# Side-chain replacements in an antibody Fv modelled against an Mth938-like protein

The target was an Mth938-like domain-containing protein from unclassified Gammaproteobacteria.

Target sequence: MELTLQSIKSALFIKNYEDHSLYIGDKIYSGNILITNVVEKWNYNDKDSLDISHFKGVVSYEPEIIIYGTGMNLNIPESNIIYDIQKQGIGFEFMITESACKTFNLLVSENRKVAAVLVL

Starting Fv, numbered sequentially along each chain: VH: EVKLHQSGAELVNPGASVKISCKAPGYTRRNGAVEWVKQRPGHGLEWIGEIFQGNGQTNYNEKFKDKATFTADTSSNTAYMQLSSLTSDDSAVYYCAKIYDKYWGQGTTVTVSS VL: DIELTQSPSSMYASLGERVTITCKASQDIKENLNWFQQKPGKSPKTLIYHADLLRDGVPSRFSGSGSGQDYSLIISSLEFEDMGIYYCLQHKSISGTFGGGTKLELK

Predicted structure:
Amino acid sequence: MELTLQSIKSALFIKNYEDHSLYIGDKIYSGNILITNVVEKWNYNDKDSLDISHFKGVVSYEPEIIIYGTGMNLNIPESNIIYDIQKQGIGFEFMITESACKTFNLLVSENRKVAAVLVL
Amino acid sequence: EVKLHQSGAELVNPGASVKISCKAPGYTRRNGAVEWVKQRPGHGLEWIGEIFQGNGQTNYNEKFKDKATFTADTSSNTAYMQLSSLTSDDSAVYYCAKIYDKYWGQGTTVTVSS
Amino acid sequence: DIELTQSPSSMYASLGERVTITCKASQDIKENLNWFQQKPGKSPKTLIYHADLLRDGVPSRFSGSGSGQDYSLIISSLEFEDMGIYYCLQHKSISGTFGGGTKLELK
Repeated sequence: MELTLQSIKSALFIKNYEDHSLYIGDKIYSGNILITNVVEKWNYNDKDSLDISHFKGVVSYEPEIIIYGTGMNLNIPESNIIYDIQKQGIGFEFMITESACKTFNLLVSENRKVAAVLVL
Repeated sequence: EVKLHQSGAELVNPGASVKISCKAPGYTRRNGAVEWVKQRPGHGLEWIGEIFQGNGQTNYNEKFKDKATFTADTSSNTAYMQLSSLTSDDSAVYYCAKIYDKYWGQGTTVTVSS
Repeated sequence: DIELTQSPSSMYASLGERVTITCKASQDIKENLNWFQQKPGKSPKTLIYHADLLRDGVPSRFSGSGSGQDYSLIISSLEFEDMGIYYCLQHKSISGTFGGGTKLELK
């Protein structure tokens, strides 16, 4: 309950993003990541075209909203990806990864069921 | 209780209109798309179109754009489909669905008398 | 329009048999494919979404696979309650398209 919620918030809190590395809890991540109730590798190579198959992990989590961090530069996903996610009743926002980290932390602090997919 | 509930069967004259309701009681998510599907006796499924509950945006299969009109009432979590200028080809079972939420209505049979 | 061709249109199978139903799209649909089961007199039931994601409450003997234009629904060991008609649906385009259906009957 309260202790469990605080443990989840602490385990998922993004402390820092710098030099293509993400600092979450006591761990450092490099390479693209997926955050649900756990932190794991995102099986998306940002040299490839983004499509709906890259979102299966976060979609199956059934979050209220997905935050897509596009890396150091803004990358606008194709409209069919946004359409497919929204059709399922899932919110979708995209922004550069620095902004995505801040937005994710805010939503988690508000007890929202949020997921993130981040290009580092 | 977790199913979509549709209005009852309709028997109507050619040229008339009908309005089918689709209510989603007990939902926590009141967004996403409600989709409408037609099934004539002995035939497969046809996608008619959809309405996004949150903002009222609609998309129609071109075949049905002059036949069907979608509306929604978010306060009651109810979507509607109106079928106009009915002919015998419109006699079918009509389903509403939130396909990704695995919810389907029980179907509404529309019979157009001749 | 994106057309979906289901094969076979009907089939007989024995209890415990592995069943494979296919859905071929007229163009690459990028795994935007759903599978449904419809029993006589009942509404369709969603089995699979996004080609291979199993809906909650659907038995694990059901699975989906495929990419591009070629997709399959697999029942690893057929059970009596699996009889019915199976449909695929694509939503790569905004105007979704159903396949023609596959009727599965007990041998």

All structures and effects on binding were computed predictions, not measurements.

## VH G32D

VH G32D seemed to hurt predicted binding severely. This CDR-H1 glycine had lain at the edge of contact with target Q86, K87 and G89, and aspartate gave no reliable pose. There may have been too little room for a charged side chain.

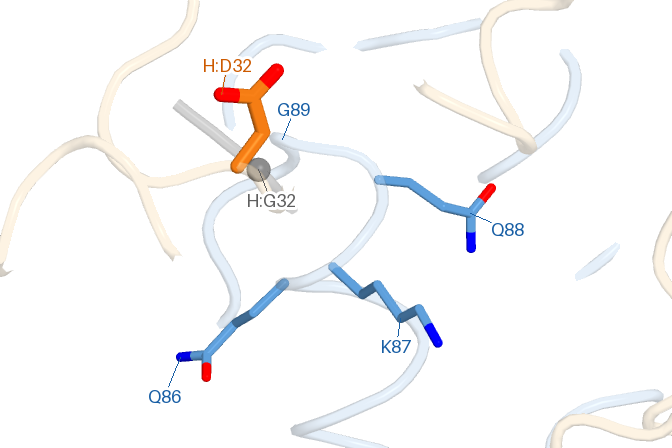
VH G32D near target Q86, K87, Q88 and G89, with the old side chain gray, the new one orange and target residues blue. Only one of the repeated predictions is pictured each time, with dashes for its possible hydrogen bonds; only those that persist from model to model count as bonds in the text.

## VL Y49L

Introducing VL Y49L lowered predicted binding. The framework tyrosine had only grazed target V59, S60 and Q88, and leucine yielded no dependable pose. Such marginal contacts did not explain the loss.

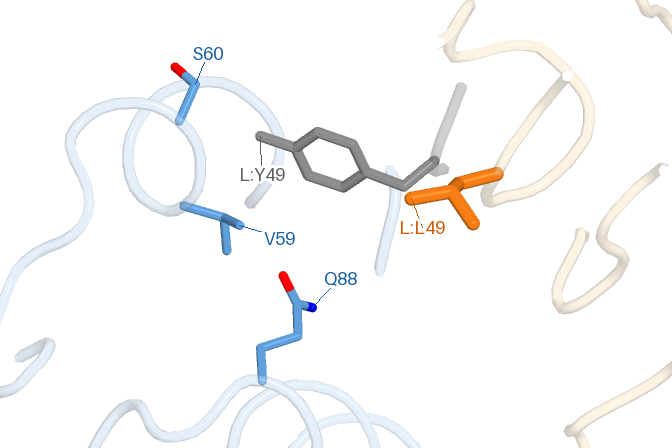
VL Y49L near target V59, S60 and Q88.

## VL D52A/R55K

In the VL D52A/R55K variant, the modelled interaction was preserved, and the incumbent (the best design so far) stayed. These CDR-L2 positions lost their salt bridges to target K56 and E62, respectively. New packing, including VL H50 on target D51 and VL L53 on target S53, may have compensated.

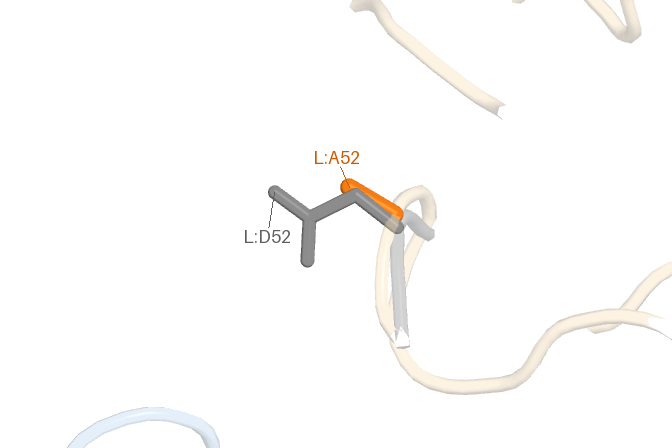
VL D52A, with the old binder overlaid on the new pose and no target residue close enough to draw.

## VH Y100K

VH Y100K appeared to compromise predicted binding greatly. The CDR-H3 tyrosine had hydrogen-bonded to target D84 and rested against target K87 and Q88. Lysine produced no reliable pose, perhaps because it removed the ring and brought positive charge near target K87.

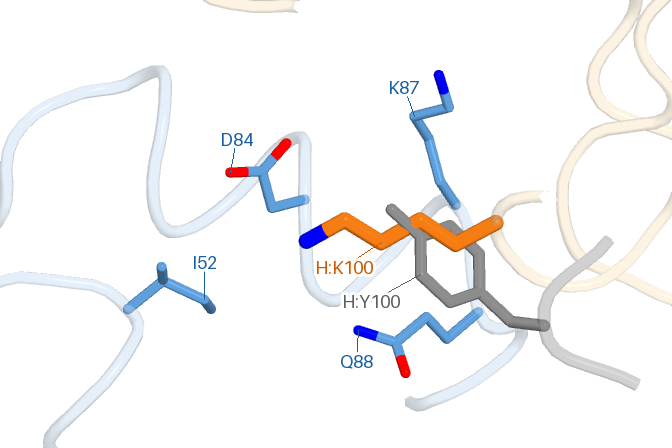
VH Y100K near target I52, D84, K87 and Q88.

## VH Y100R

Swapped into the incumbent, VH Y100R impaired predicted binding, though less than lysine had. Arginine could in principle pair with target D84, yet no convincing pose emerged. Both results suggested that a flexible cation could not replace tyrosine's combination of ring and hydroxyl.

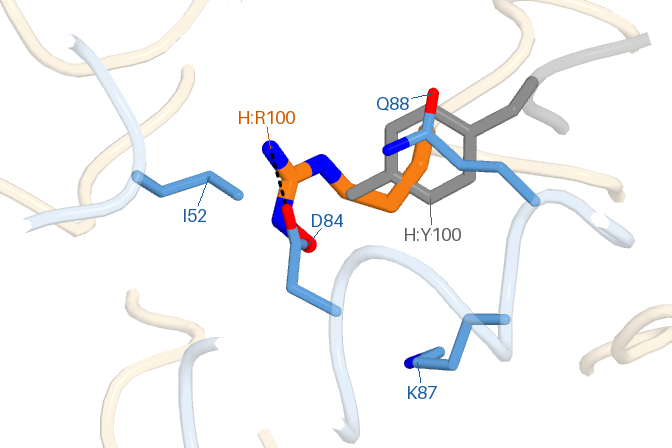
VH Y100R near target I52, D84, K87 and Q88.

## VL Y49G

VL Y49G seemed not to matter for predicted binding and was not retained. Glycine made no lasting target contact, while neighbouring VL H50 gained packing and a hydrogen bond with target D84. The tyrosine thus looked dispensable, although why leucine had fared worse remained unclear.

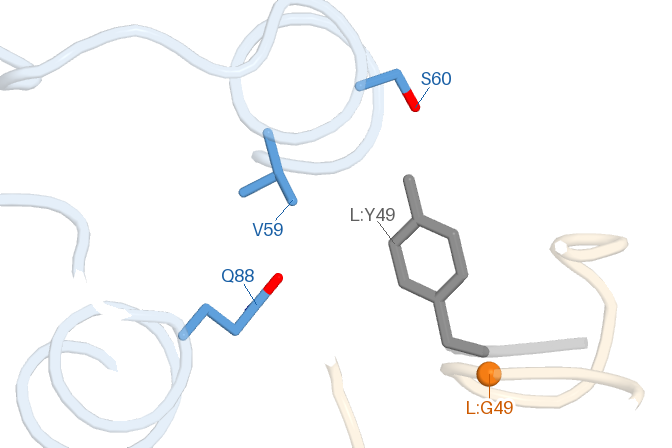
VL Y49G near target V59, S60 and Q88.

## VH R29Q/VL D52Y

Introducing VH R29Q/VL D52Y left predicted binding intact, and the incumbent stood. In CDR-H1, arginine's hydrogen bond to the target Q88 backbone gave way to glutamine packing on target G89. VL Y52 merely brushed target D51 and S53, so the VL D52 salt bridge to target K56 again appeared expendable.

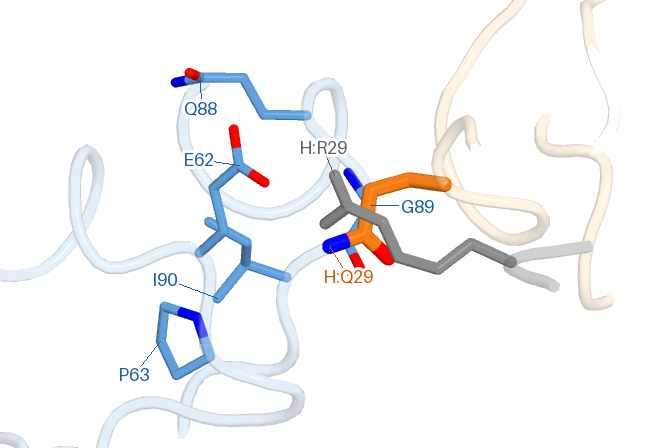
VH R29Q near target E62, P63, Q88, G89 and I90.

## VH I99N

In the VH I99N variant, the modelled interaction was greatly strengthened, and this design became the incumbent. The CDR-H3 isoleucine had made no persistent target contact, whereas asparagine packed against target Q88 and hydrogen-bonded to its backbone. A small amide apparently suited this polar spot. Elsewhere, VH K102 gained a salt bridge to target E62 and VH N59 a hydrogen bond to target Y83, while VH E35 lost its salt bridge to target K87.

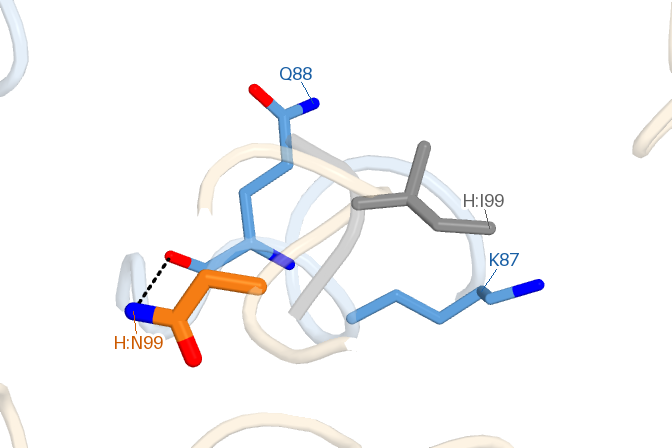
VH I99N near target K87 and Q88, with the old binder overlaid on the new pose.

## VH N99S

VH N99S appeared to compromise predicted binding, so asparagine was kept. Serine only skimmed target K87 and Q88, giving up the backbone hydrogen bond and packing. Polarity alone seemed insufficient without asparagine's reach.

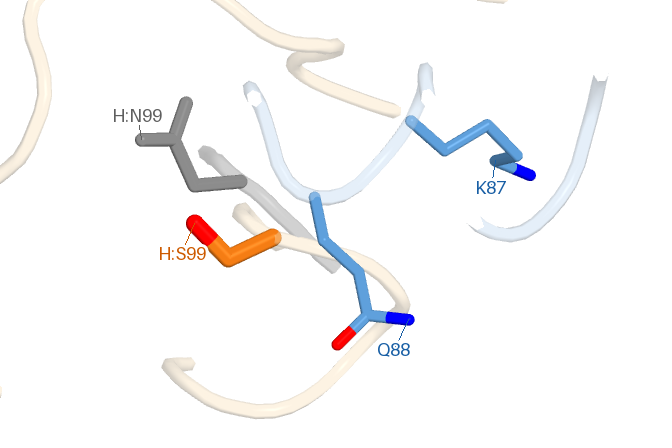
VH N99S near target K87 and Q88.

## VH F52Y/VL L53Y

Swapped into the incumbent, VH F52Y/VL L53Y sharply impaired predicted binding. The CDR-H2 phenylalanine had packed against target Y83, Q86 and K87, and the CDR-L2 leucine against target K56. No reliable pose remained. Either larger side chain might have crowded the interface, but neither was tested alone.

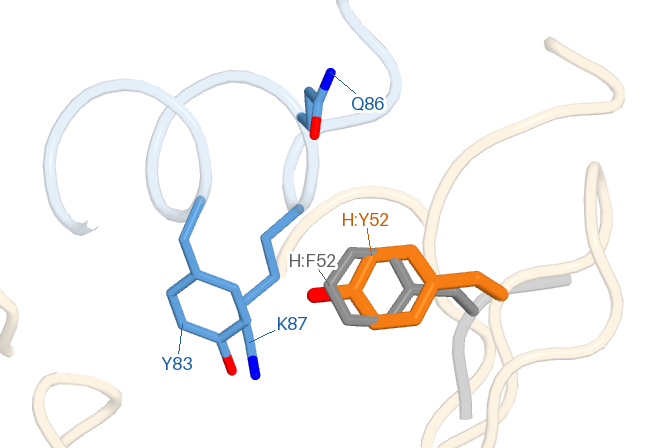
VH F52Y near target Y83, Q86 and K87.

## VH E50Y/VL N32R

VH E50Y/VL N32R seemed to hurt predicted binding badly. In CDR-H2, tyrosine lay against target K87 but lost glutamate's salt bridge to it and hydrogen bond to target Y83. In CDR-L1, arginine replaced faint contacts with a salt bridge to target D84 and a hydrogen bond to the target N80 backbone. These gains apparently failed to offset the losses, which included the VH N99 bond to target Q88. Neither replacement could be blamed alone.

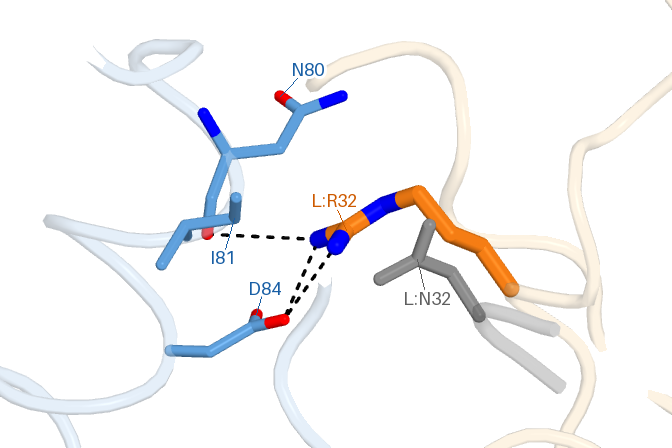
VL N32R near target N80, I81 and D84, with the old binder overlaid on the new pose.

## VH G32Y/Y100L

Introducing VH G32Y/Y100L lowered predicted binding substantially. VH Y32 made only glancing contact with target Q86 through G89, VH L100 lost tyrosine's packing on target D84, K87 and Q88, and the pose shifted. The effects were inseparable, but agreed with the earlier losses at both positions.

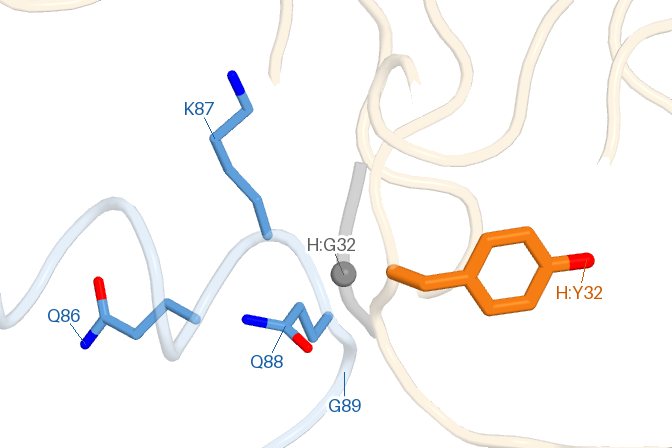
VH G32Y near target Q86, K87, Q88 and G89.

## VL S93G/I94P

In the VL S93G/I94P variant, the modelled interaction was strengthened, making it the incumbent. In CDR-L3, glycine came just within reach of target K87, which serine had not steadily contacted, and proline gave up isoleucine's light touch on target Y83. The VH N99 hydrogen bond to target Q88 also disappeared. The contacts did not explain the gain, which may have reflected altered loop geometry.

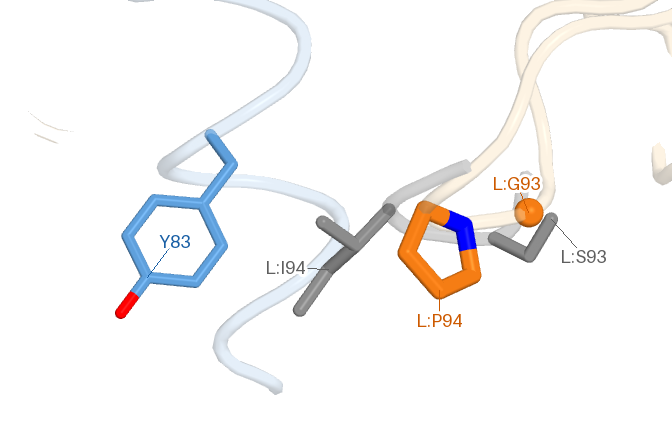
VL S93G/I94P near target Y83.

## VH A33T

VH A33T appeared neutral for predicted binding, and alanine was kept. Both CDR-H1 residues packed on target K87 and shared a backbone-to-backbone hydrogen bond with it. Threonine's additional bond to that backbone brought no evident benefit.

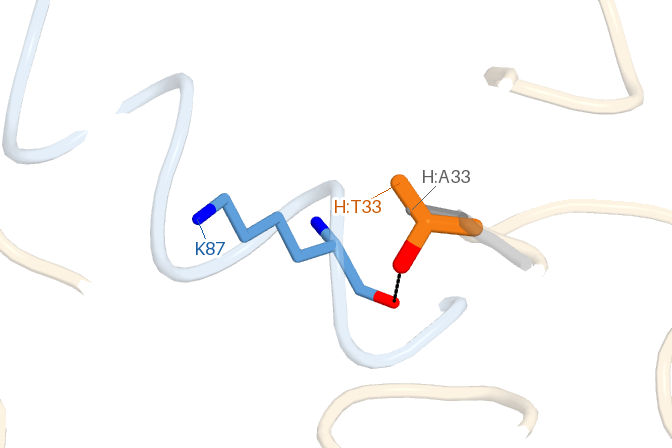
VH A33T near target K87.

## VH N31K/VL N32V

Swapped into the incumbent, VH N31K/VL N32V boosted predicted binding and was retained. VH K31 loosened asparagine's packing on target G89. VL V32 packed against target I52, which asparagine had scarcely reached, a plausible hydrophobic gain. VH R30 also took over from VH R29 in bonding to the target E62 and P63 backbones. Neither replacement could be credited alone.

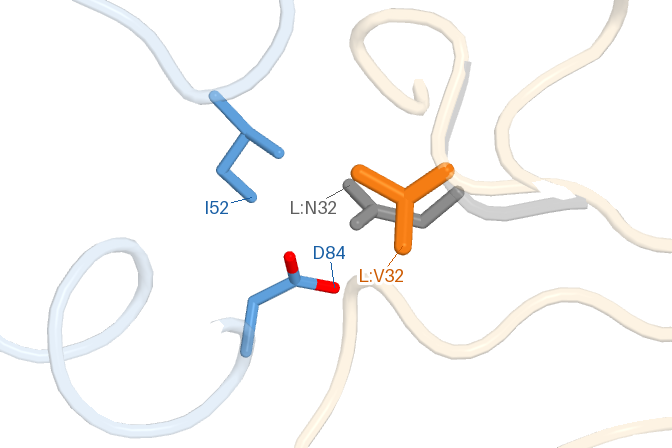
VL N32V near target I52 and D84.

## Final design and target preferences

The best design carried VH N31K/I99N and VL N32V/S93G/I94P. Its modelled interface was confident, and its predicted binding far exceeded that of the start.

Final Fv: VH: EVKLHQSGAELVNPGASVKISCKAPGYTRRKGAVEWVKQRPGHGLEWIGEIFQGNGQTNYNEKFKDKATFTADTSSNTAYMQLSSLTSDDSAVYYCAKNYDKYWGQGTTVTVSS VL: DIELTQSPSSMYASLGERVTITCKASQDIKEVLNWFQQKPGKSPKTLIYHADLLRDGVPSRFSGSGSGQDYSLIISSLEFEDMGIYYCLQHKGPSGTFGGGTKLELK

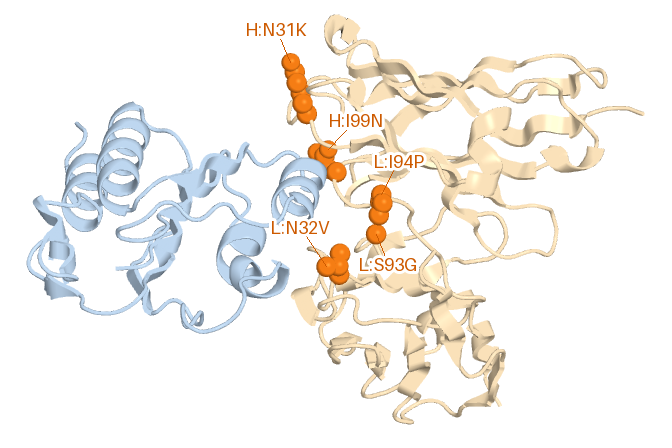
The final complex, with the target pale blue, the binder pale orange and side chains differing from the start as orange spheres.

The predictions favored an interface centred on the target helix bearing Y83, D84, K87 and Q88. Its best-supported partners were an amide at VH 99 against target Q88 and tyrosine at VH 100 against target D84, K87 and Q88. Target K87 was also held by the VH A33 backbone, acidic VH E50 and aromatic VH F52.

Around this core, the favored design placed hydrophobic VL V32 on target I52, acidic VL E31 by target K56, and basic VH R30 and K102 by the target E62 loop, with glycine and proline at VL 93 and 94. The VL D52 and R55 salt bridges appeared optional.

The predictions argued against cations at VH 100, serine or isoleucine at VH 99, leucine at VL 49, and replacing the glycine at VH 32 with aspartate. Tyrosine at VH 32, VH 50, VH 52 or VL 53, leucine at VH 100 and arginine at VL 32 were also disfavored, though only in paired replacements.